Client: The target is a predicted pPIWI-associating nuclease group 2 domain-containing protein from Rhodopseudomonas palustris.

Target sequence: MTVTGAHQVPKLKPVEDRKLLRAIIDAVSEYDLASSPEWDQLDQLSTHTEFESIDANPDGIFEGPDNSFEAVGDVYVTLNYGDRRDSTAVSDAFPVQVAGTFDRQTGKVVVESVTIDTSSFYN

Starting nanobody: QVQLQESGGGLVQAGGSLRLSCAASGSISSFYLMTWYRQAPGKQREWVATMLILGSTAYASSVEGRFTLSRDNAKNTVYLQMNSLKPEDTAVYYCNLYQGATYYWGQGTQVTVSS

A model of the two together, with the target as the first chain:
């Protein structure tokens, strides 16, 4: 689907407040992806998928209206195949886009959605 | 892996328009961050505009209202429509793609705006 008009595409600007930037990076890195609904998309890629980390790219963090933010980053996993004596482990990474909100009074950042692109796995 | 090719630059009179293209080829995911930068001779590289993977856009204040990003997903191409061009927009315009924790750069396309 191509990008539609301005009503569906929020106007963003880079986050320049360093405290806010750090808070967003930390909130993304602390997001419990392994317990989230999004995890099923990664867990199905191997016999036992292990979560390693989810990291926002500092150059890909933007804020929008109503104290919203969007961030681009990557999720890192270990994909395991087989069991016990015949297992193979492969490290992999997938792009993510994260959206959420922040509260300027408390400094709290809430991650509200994570979208993962696993298309590279199926190439 | 990923190759970027900018096109659409050229010479235009002030007040004119140009559309730049950044076409990506190779191992392209549907999830990438595409950014336009520009650099005039003797000056630092300047951020121009960014399109996030879900279509959100951000613009430098110097170009907001005059430049517009759009994307054709079937062609893996992002466009920068540049209207109301000014001599100070003269620069080499570079596209940059961030995908898979890696940055990719095009070779750039020259935009020259004469008065």
């Amino acid at each position: 689907m191509t990008v539609t008009g301005a009503h569906q595409v929020p106007k963003l600007k880079p986050v320049e407040d360093r405290k806010l930037l750090r808070a967003i990076i930390d909130a993304v890195s602390e997001y419990d992806l392994a317990s989230s609904p999004e995890w099923d998309q990664l867990d199905q890629l191997s016999t036992h998928t292990e979560f390693e980390s989810i990291d926002a790219n500092p150059d890909g963090i933007f804020e929008g209206p109503d104290n919203s933010f969007e961030a681009v980053g990557d999720v890192y996993v270990t994909l395991n195949y087989g069991d016990r004596r015949d297992s193979t482990a492969v490290s992999d990474a997938f792009p993510v886009q994260v959206a959420g909100t922040f509260d300027r009074q408390t400094g709290k950042v809430v991650v509200e959605s994570v979208t993962i692109d696993t298309s590279s796995f199926y190439n | 892996q990923v190759q970027l090719q900018e096109s659409g630059g050229g010479l235009v009179q002030a007040g004119g328009s140009l559309r730049l293209s950044c076409a990506a080829s190779g191992s392209i995911s549907s999830f990438y961050l595409m950014t336009w930068y520009r650099q005039a001779p003797g000056k630092q590289r300047e951020w121009v505009a960014t399109m996030l993977i879900l279509g959100s856009t951000a613009y430098a204040s110097s170009v907001e209202g005059r430049f517009t990003l759009s994307r054709d997903n079937a062609k893996n191409t992002v466009y920068l429509q540049m209207n109301s061009l000014k001599p100070e927009d003269t620069a080499v315009y570079y596209c940059n793609l961030y995908q898979g924790a890696t940055y990719y750069w095009g070779q750039g396309t020259q935009v020259t705006v004469s008065s």

How does this design sit?

Consultant: It has no reliably modelled position on the target. All structures and binding effects here are computed, not measured, and may be mistaken. Numbering is sequential along each chain.

Client: Is L33R, in CDR1, predicted to bind more strongly or weakly than the start?

Consultant: More weakly. Arginine replaces a hydrophobic side chain with a long, charged one, but neither version docks reliably, so no contact explains it.

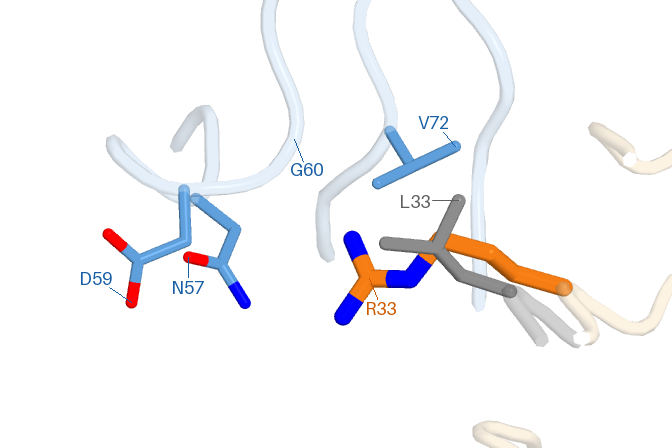
L33R near target Asn57, Asp59 and Val72, with the old side chain gray, the new orange and target residues blue. Each close-up shows one of several predicted models, with close polar atoms joined by dashes; the description keeps to bonds found in a majority of the models.

Client: Is F31V/I53K a gain, a loss or neutral?

Consultant: A predicted loss. CDR1 loses an aromatic ring and CDR2 gains a charge. The pose stays uncertain, and neither swap can be singled out.

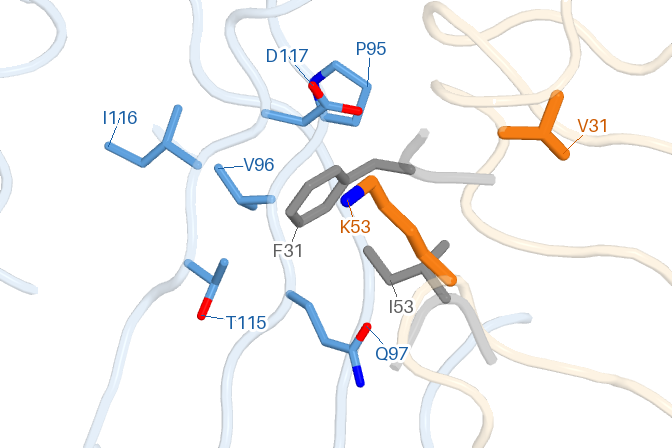
F31V/I53K near target Pro95, Gln97 and Asp117.

Client: How would affinity compare with T50I, in CDR2?

Consultant: Lower, by prediction. Isoleucine keeps threonine's branching but drops its hydroxyl, and the binder still does not settle.

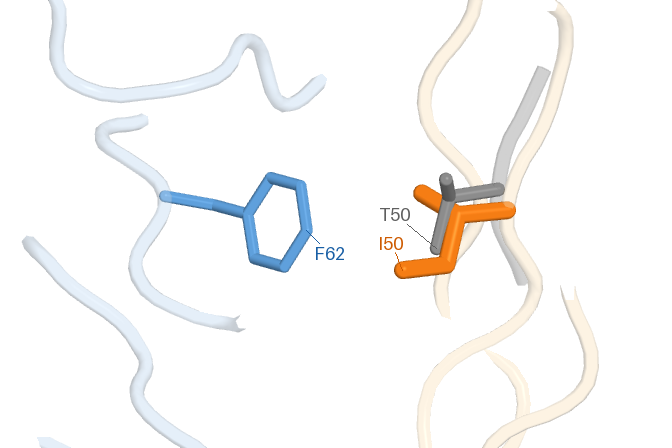
T50I near target Phe62.

Client: Is T50L stronger or weaker?

Consultant: Predicted weaker, again without a dependable pose. Both larger hydrophobic side chains do worse, so threonine's size or hydroxyl may matter.

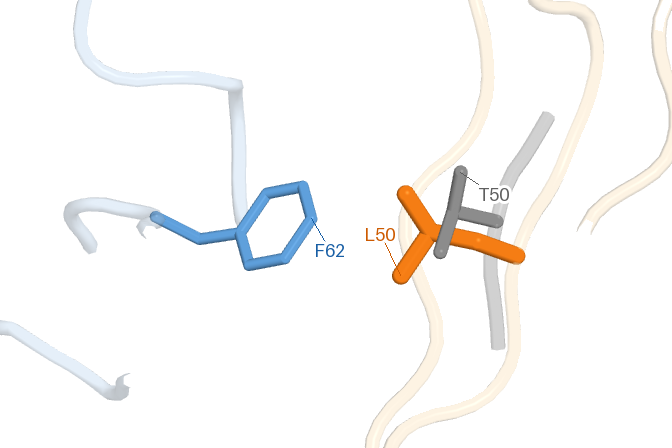
T50L near target Phe62.

Client: How would you label A101K, in CDR3?

Consultant: A computed loss. It adds length and positive charge, but the placement is too uncertain to say why that hurts.

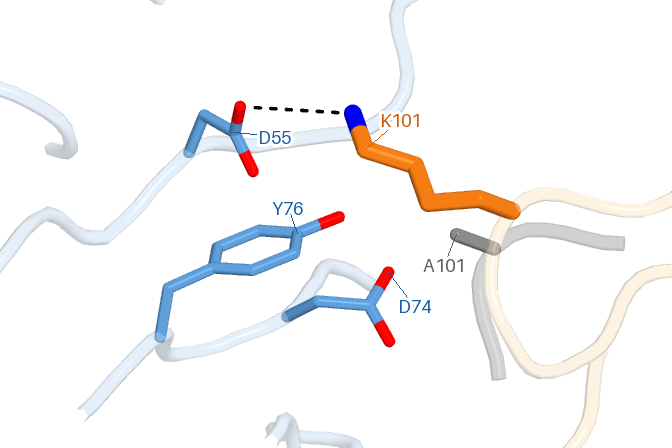
A101K near target Asp55, Asp74 and Tyr76.

Client: Suppose CDR1 carries S29H/L33R.

Consultant: Expect lower affinity, with docking still unresolved. L33R already does worse alone, so this says little about histidine.

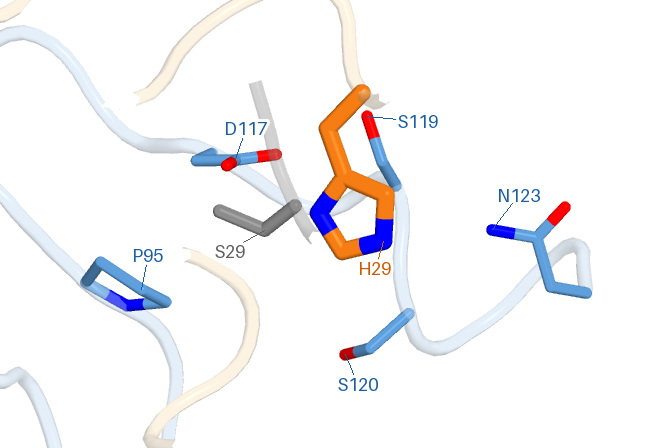
S29H near target Pro95, Asp117 and Ser119.

Client: Does S30L strengthen or weaken binding?

Consultant: It is predicted to weaken it. CDR1 trades a small polar residue for a greasy one, with no trustworthy contacts to interpret. The start remains the current lead.

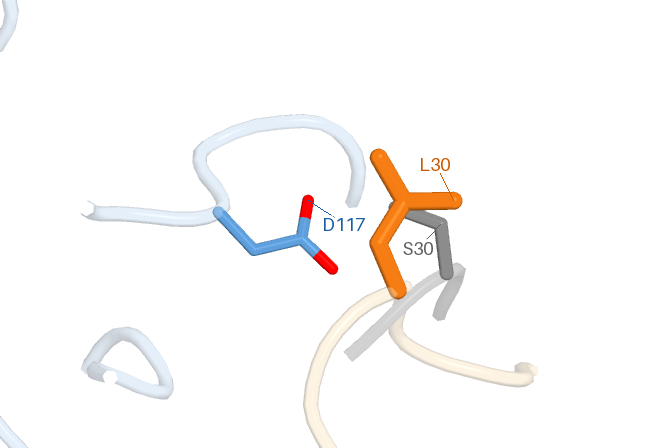
S30L near target Asp117.

Client: Is G55S, in CDR2, a gain or a loss?

Consultant: A predicted gain, making it the current lead. The binder now takes a recognizable pose, though its Ser55 has no lasting target contact. Serine is less flexible than glycine, so it may steady the loop.

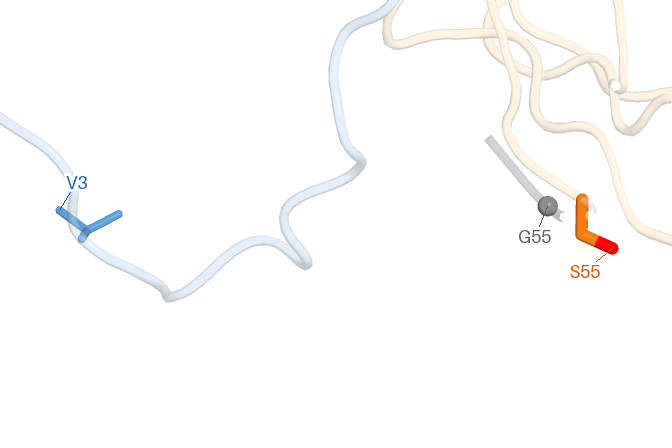
G55S near target Val3.

Client: How does F31R/Y59I compare with that lead?

Consultant: Much lower predicted affinity. The binder's Phe31 rests against target Thr115 and Asp117, with a backbone hydrogen bond to the latter, while its Tyr59 only grazes target Leu12. The mutant loses its defined pose. Removing Phe31's packing is a plausible cause, but the swaps are not separated.

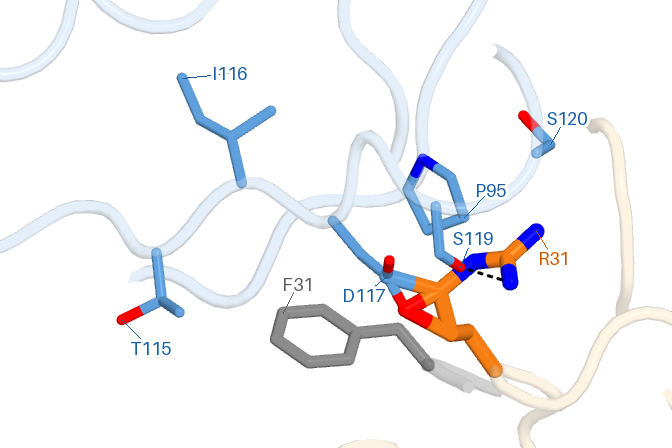
F31R near target Pro95, Thr115 and Asp117.

Client: Is A101G stronger or weaker?

Consultant: Far weaker, as modelled. The binder's Ala101 hydrogen-bonds through its backbone to target Asp74, and with glycine the pose becomes uncertain. Extra flexibility may unsettle this version of CDR3.

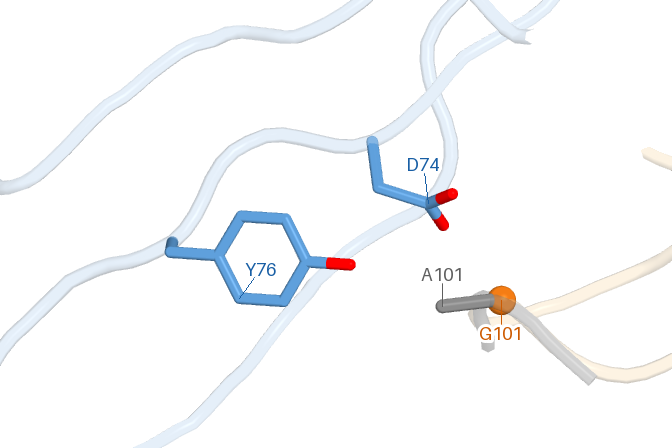
A101G near target Asp74 and Tyr76.

Client: What label fits Y103E, in CDR3?

Consultant: A large predicted gain, and it joins G55S in the current lead. The local contacts do not explain it: the binder's Tyr103 hydrogen-bonds to target Asn57 and Asp59, whereas glutamate puts a like charge near Asp59.

The benefit may come from new packing elsewhere, with binder Leu33 on target Gly60, binder Leu52 on target Gln97 and binder Ile53 on target Pro95. Three CDR1 residues, however, give up hydrogen bonds to target Asp117.

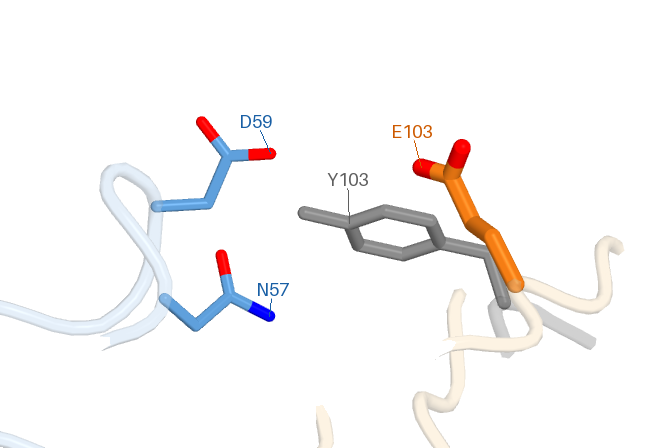
Y103E near target Asn57 and Asp59.

Client: What would L52V/G100D do to affinity?

Consultant: Lower it sharply, by prediction. The binder's Leu52 lies against target Phe62, Val72 and Gln97; the shorter valine meets Leu12 and Phe62 instead. Binder Gly100 only brushes target Asp74, while its aspartate replacement rests on target Pro95.

The pose shifts, and CDR1 regains bonds to target Asp117, but binder Ile53 loses its hold on target Pro95, Val96 and Gln97. Either swap could be responsible.

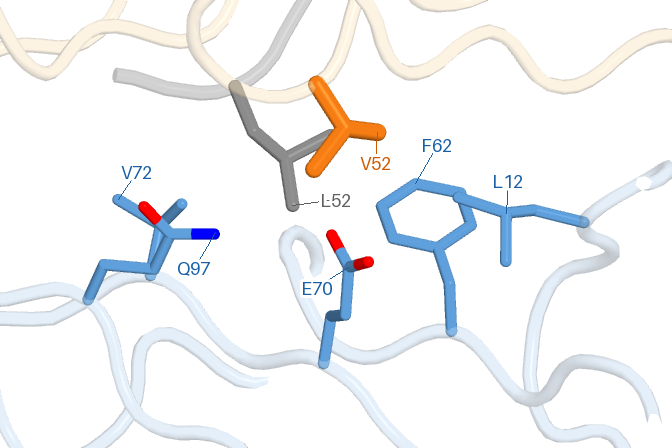
L52V near target Leu12, Phe62, Val72 and Gln97.

Client: Is I53P/A101G stronger or weaker?

Consultant: Predicted to be far stronger, so both swaps enter the current lead. The binder's Ile53 lies along target Pro95, Val96 and Gln97, with a backbone bond to Gln97; proline sits on target Val72 instead. Binder Ala101 only skims target Asp74 and Tyr76, whereas glycine bonds to Asp74 through its backbone.

The pose moves too. Binder Phe31 settles on target Pro95 and Val96, binder Ser29 bonds to target Asp117, and binder Glu103 leaves target Asp59. Proline may stiffen CDR2 while glycine lets CDR3 adjust, but neither earns the credit alone. A101G's earlier loss suggests its effect depends on the surrounding sequence.

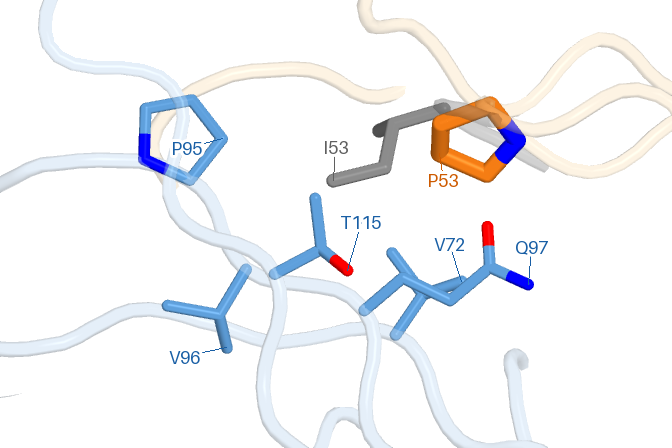
I53P near target Val72, Pro95 and Gln97.

Client: Is L33N a gain, a loss or neutral?

Consultant: A large computed loss. The binder's Leu33 presses against target Val72, which asparagine scarcely reaches. Binder Leu52 also loses target Leu12, and binder Glu103 again nears the like-charged target Asp59. With arginine also doing worse earlier, this position appears to prefer a hydrophobic side chain.

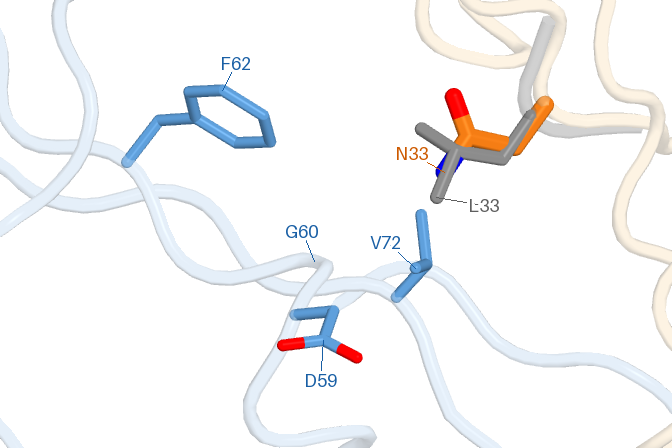
L33N near target Asp59, Phe62 and Val72.

Client: Imagine changing only Y98F, in CDR3.

Consultant: Expected affinity is lower. The binder's Tyr98 contacts target Asn57 and Val72 and hydrogen-bonds to Asp74. Phenylalanine keeps only the Asn57 contact, suggesting that the hydroxyl both supplies the bond and positions the ring.

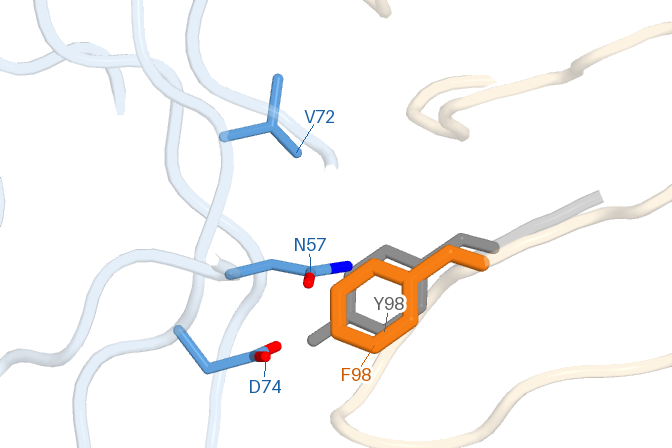
Y98F near target Asn57, Val72 and Asp74.

Client: Is S29H/S56W stronger or weaker?

Consultant: Much weaker, by prediction. Binder Ser29 hydrogen-bonds to target Asp117, while histidine only grazes target Pro95. Binder Ser56 touches target Leu12 and bonds to Glu70; tryptophan spreads over target Val9, Pro10, Leu12 and Glu70 without that bond.

Binder Leu52 and Leu54 also lose contacts with target Gln97. Broader packing seems not to repay the lost bonds, though the swaps cannot be judged separately.

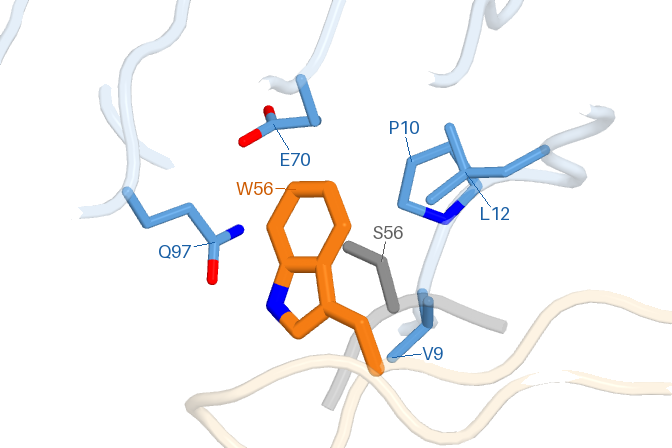
S56W near target Val9, Pro10, Leu12 and Glu70.

Client: How would you label L52T?

Consultant: A large predicted loss. The binder's Leu52 nestles among target Leu12, Phe62, Glu70, Val72 and Gln97. Threonine hydrogen-bonds to Glu70 but packs only against Phe62, and binder Leu54 loses target Gln97 and Thr115. Small gains elsewhere do not compensate. As the mutant containing valine also suggests, this spot probably needs leucine's reach.

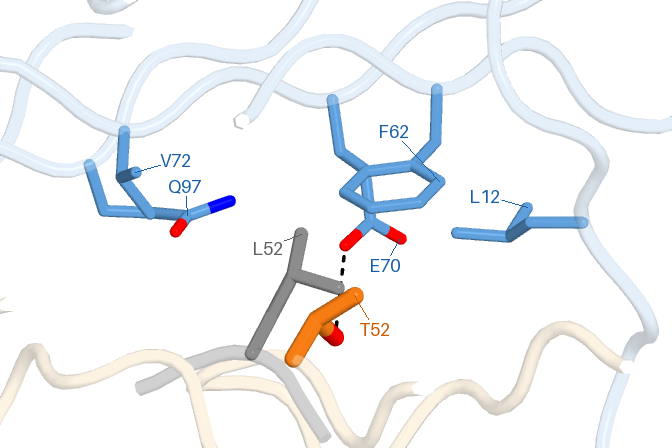
L52T near target Leu12, Phe62, Glu70 and Val72.

Client: Which design comes out best overall?

Consultant: The one carrying I53P/G55S/A101G/Y103E. It has a confidently modelled interface and is predicted to bind far better than the start.

Final sequence: QVQLQESGGGLVQAGGSLRLSCAASGSISSFYLMTWYRQAPGKQREWVATMLPLSSTAYASSVEGRFTLSRDNAKNTVYLQMNSLKPEDTAVYYCNLYQGGTEYWGQGTQVTVSS

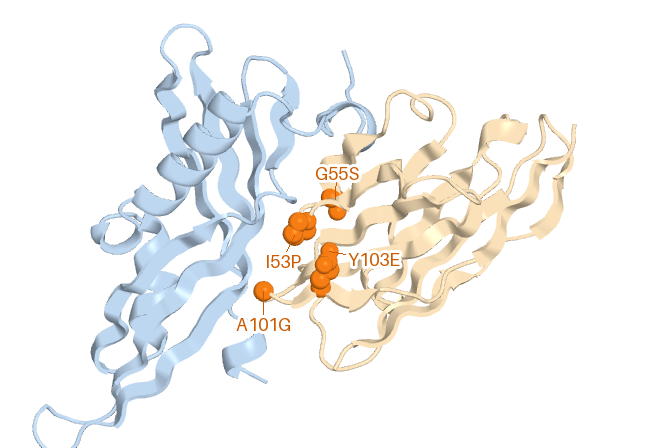
The final complex, with the target pale blue, the binder pale orange and side chains differing from the start as orange spheres.

Client: What does this target want from a binder?

Consultant: The predictions favor hydrophobic cover for its strands and a neighboring loop. Binder Leu52 is central, spanning target Leu12, Phe62 and Val72, and binder Leu33 and Pro53 also cover Val72. The binder's aromatic Phe31 lies over target Pro95 through Gln97 and Thr115. Its small Thr50 meets target Phe62, and its framework Trp47 meets target Pro14.

Around that packing, they favor neutral hydrogen-bond donors facing the target's acids: binder Ser29 to Asp117, Ser56 to Glu70, and Tyr98 and the Gly101 backbone to Asp74. The backbones of binder Leu54 and Thr57 bond to target Gln97 and Leu12, respectively. Binder Ser55 and Glu103 appear to help indirectly.

They disfavor polar residues at binder position 33, shorter ones at 52, larger hydrophobic ones at 50 and removing the hydroxyl at 98. Replacing binder Phe31, Ser29 or Ser56 also looks risky, though that evidence comes only from paired swaps.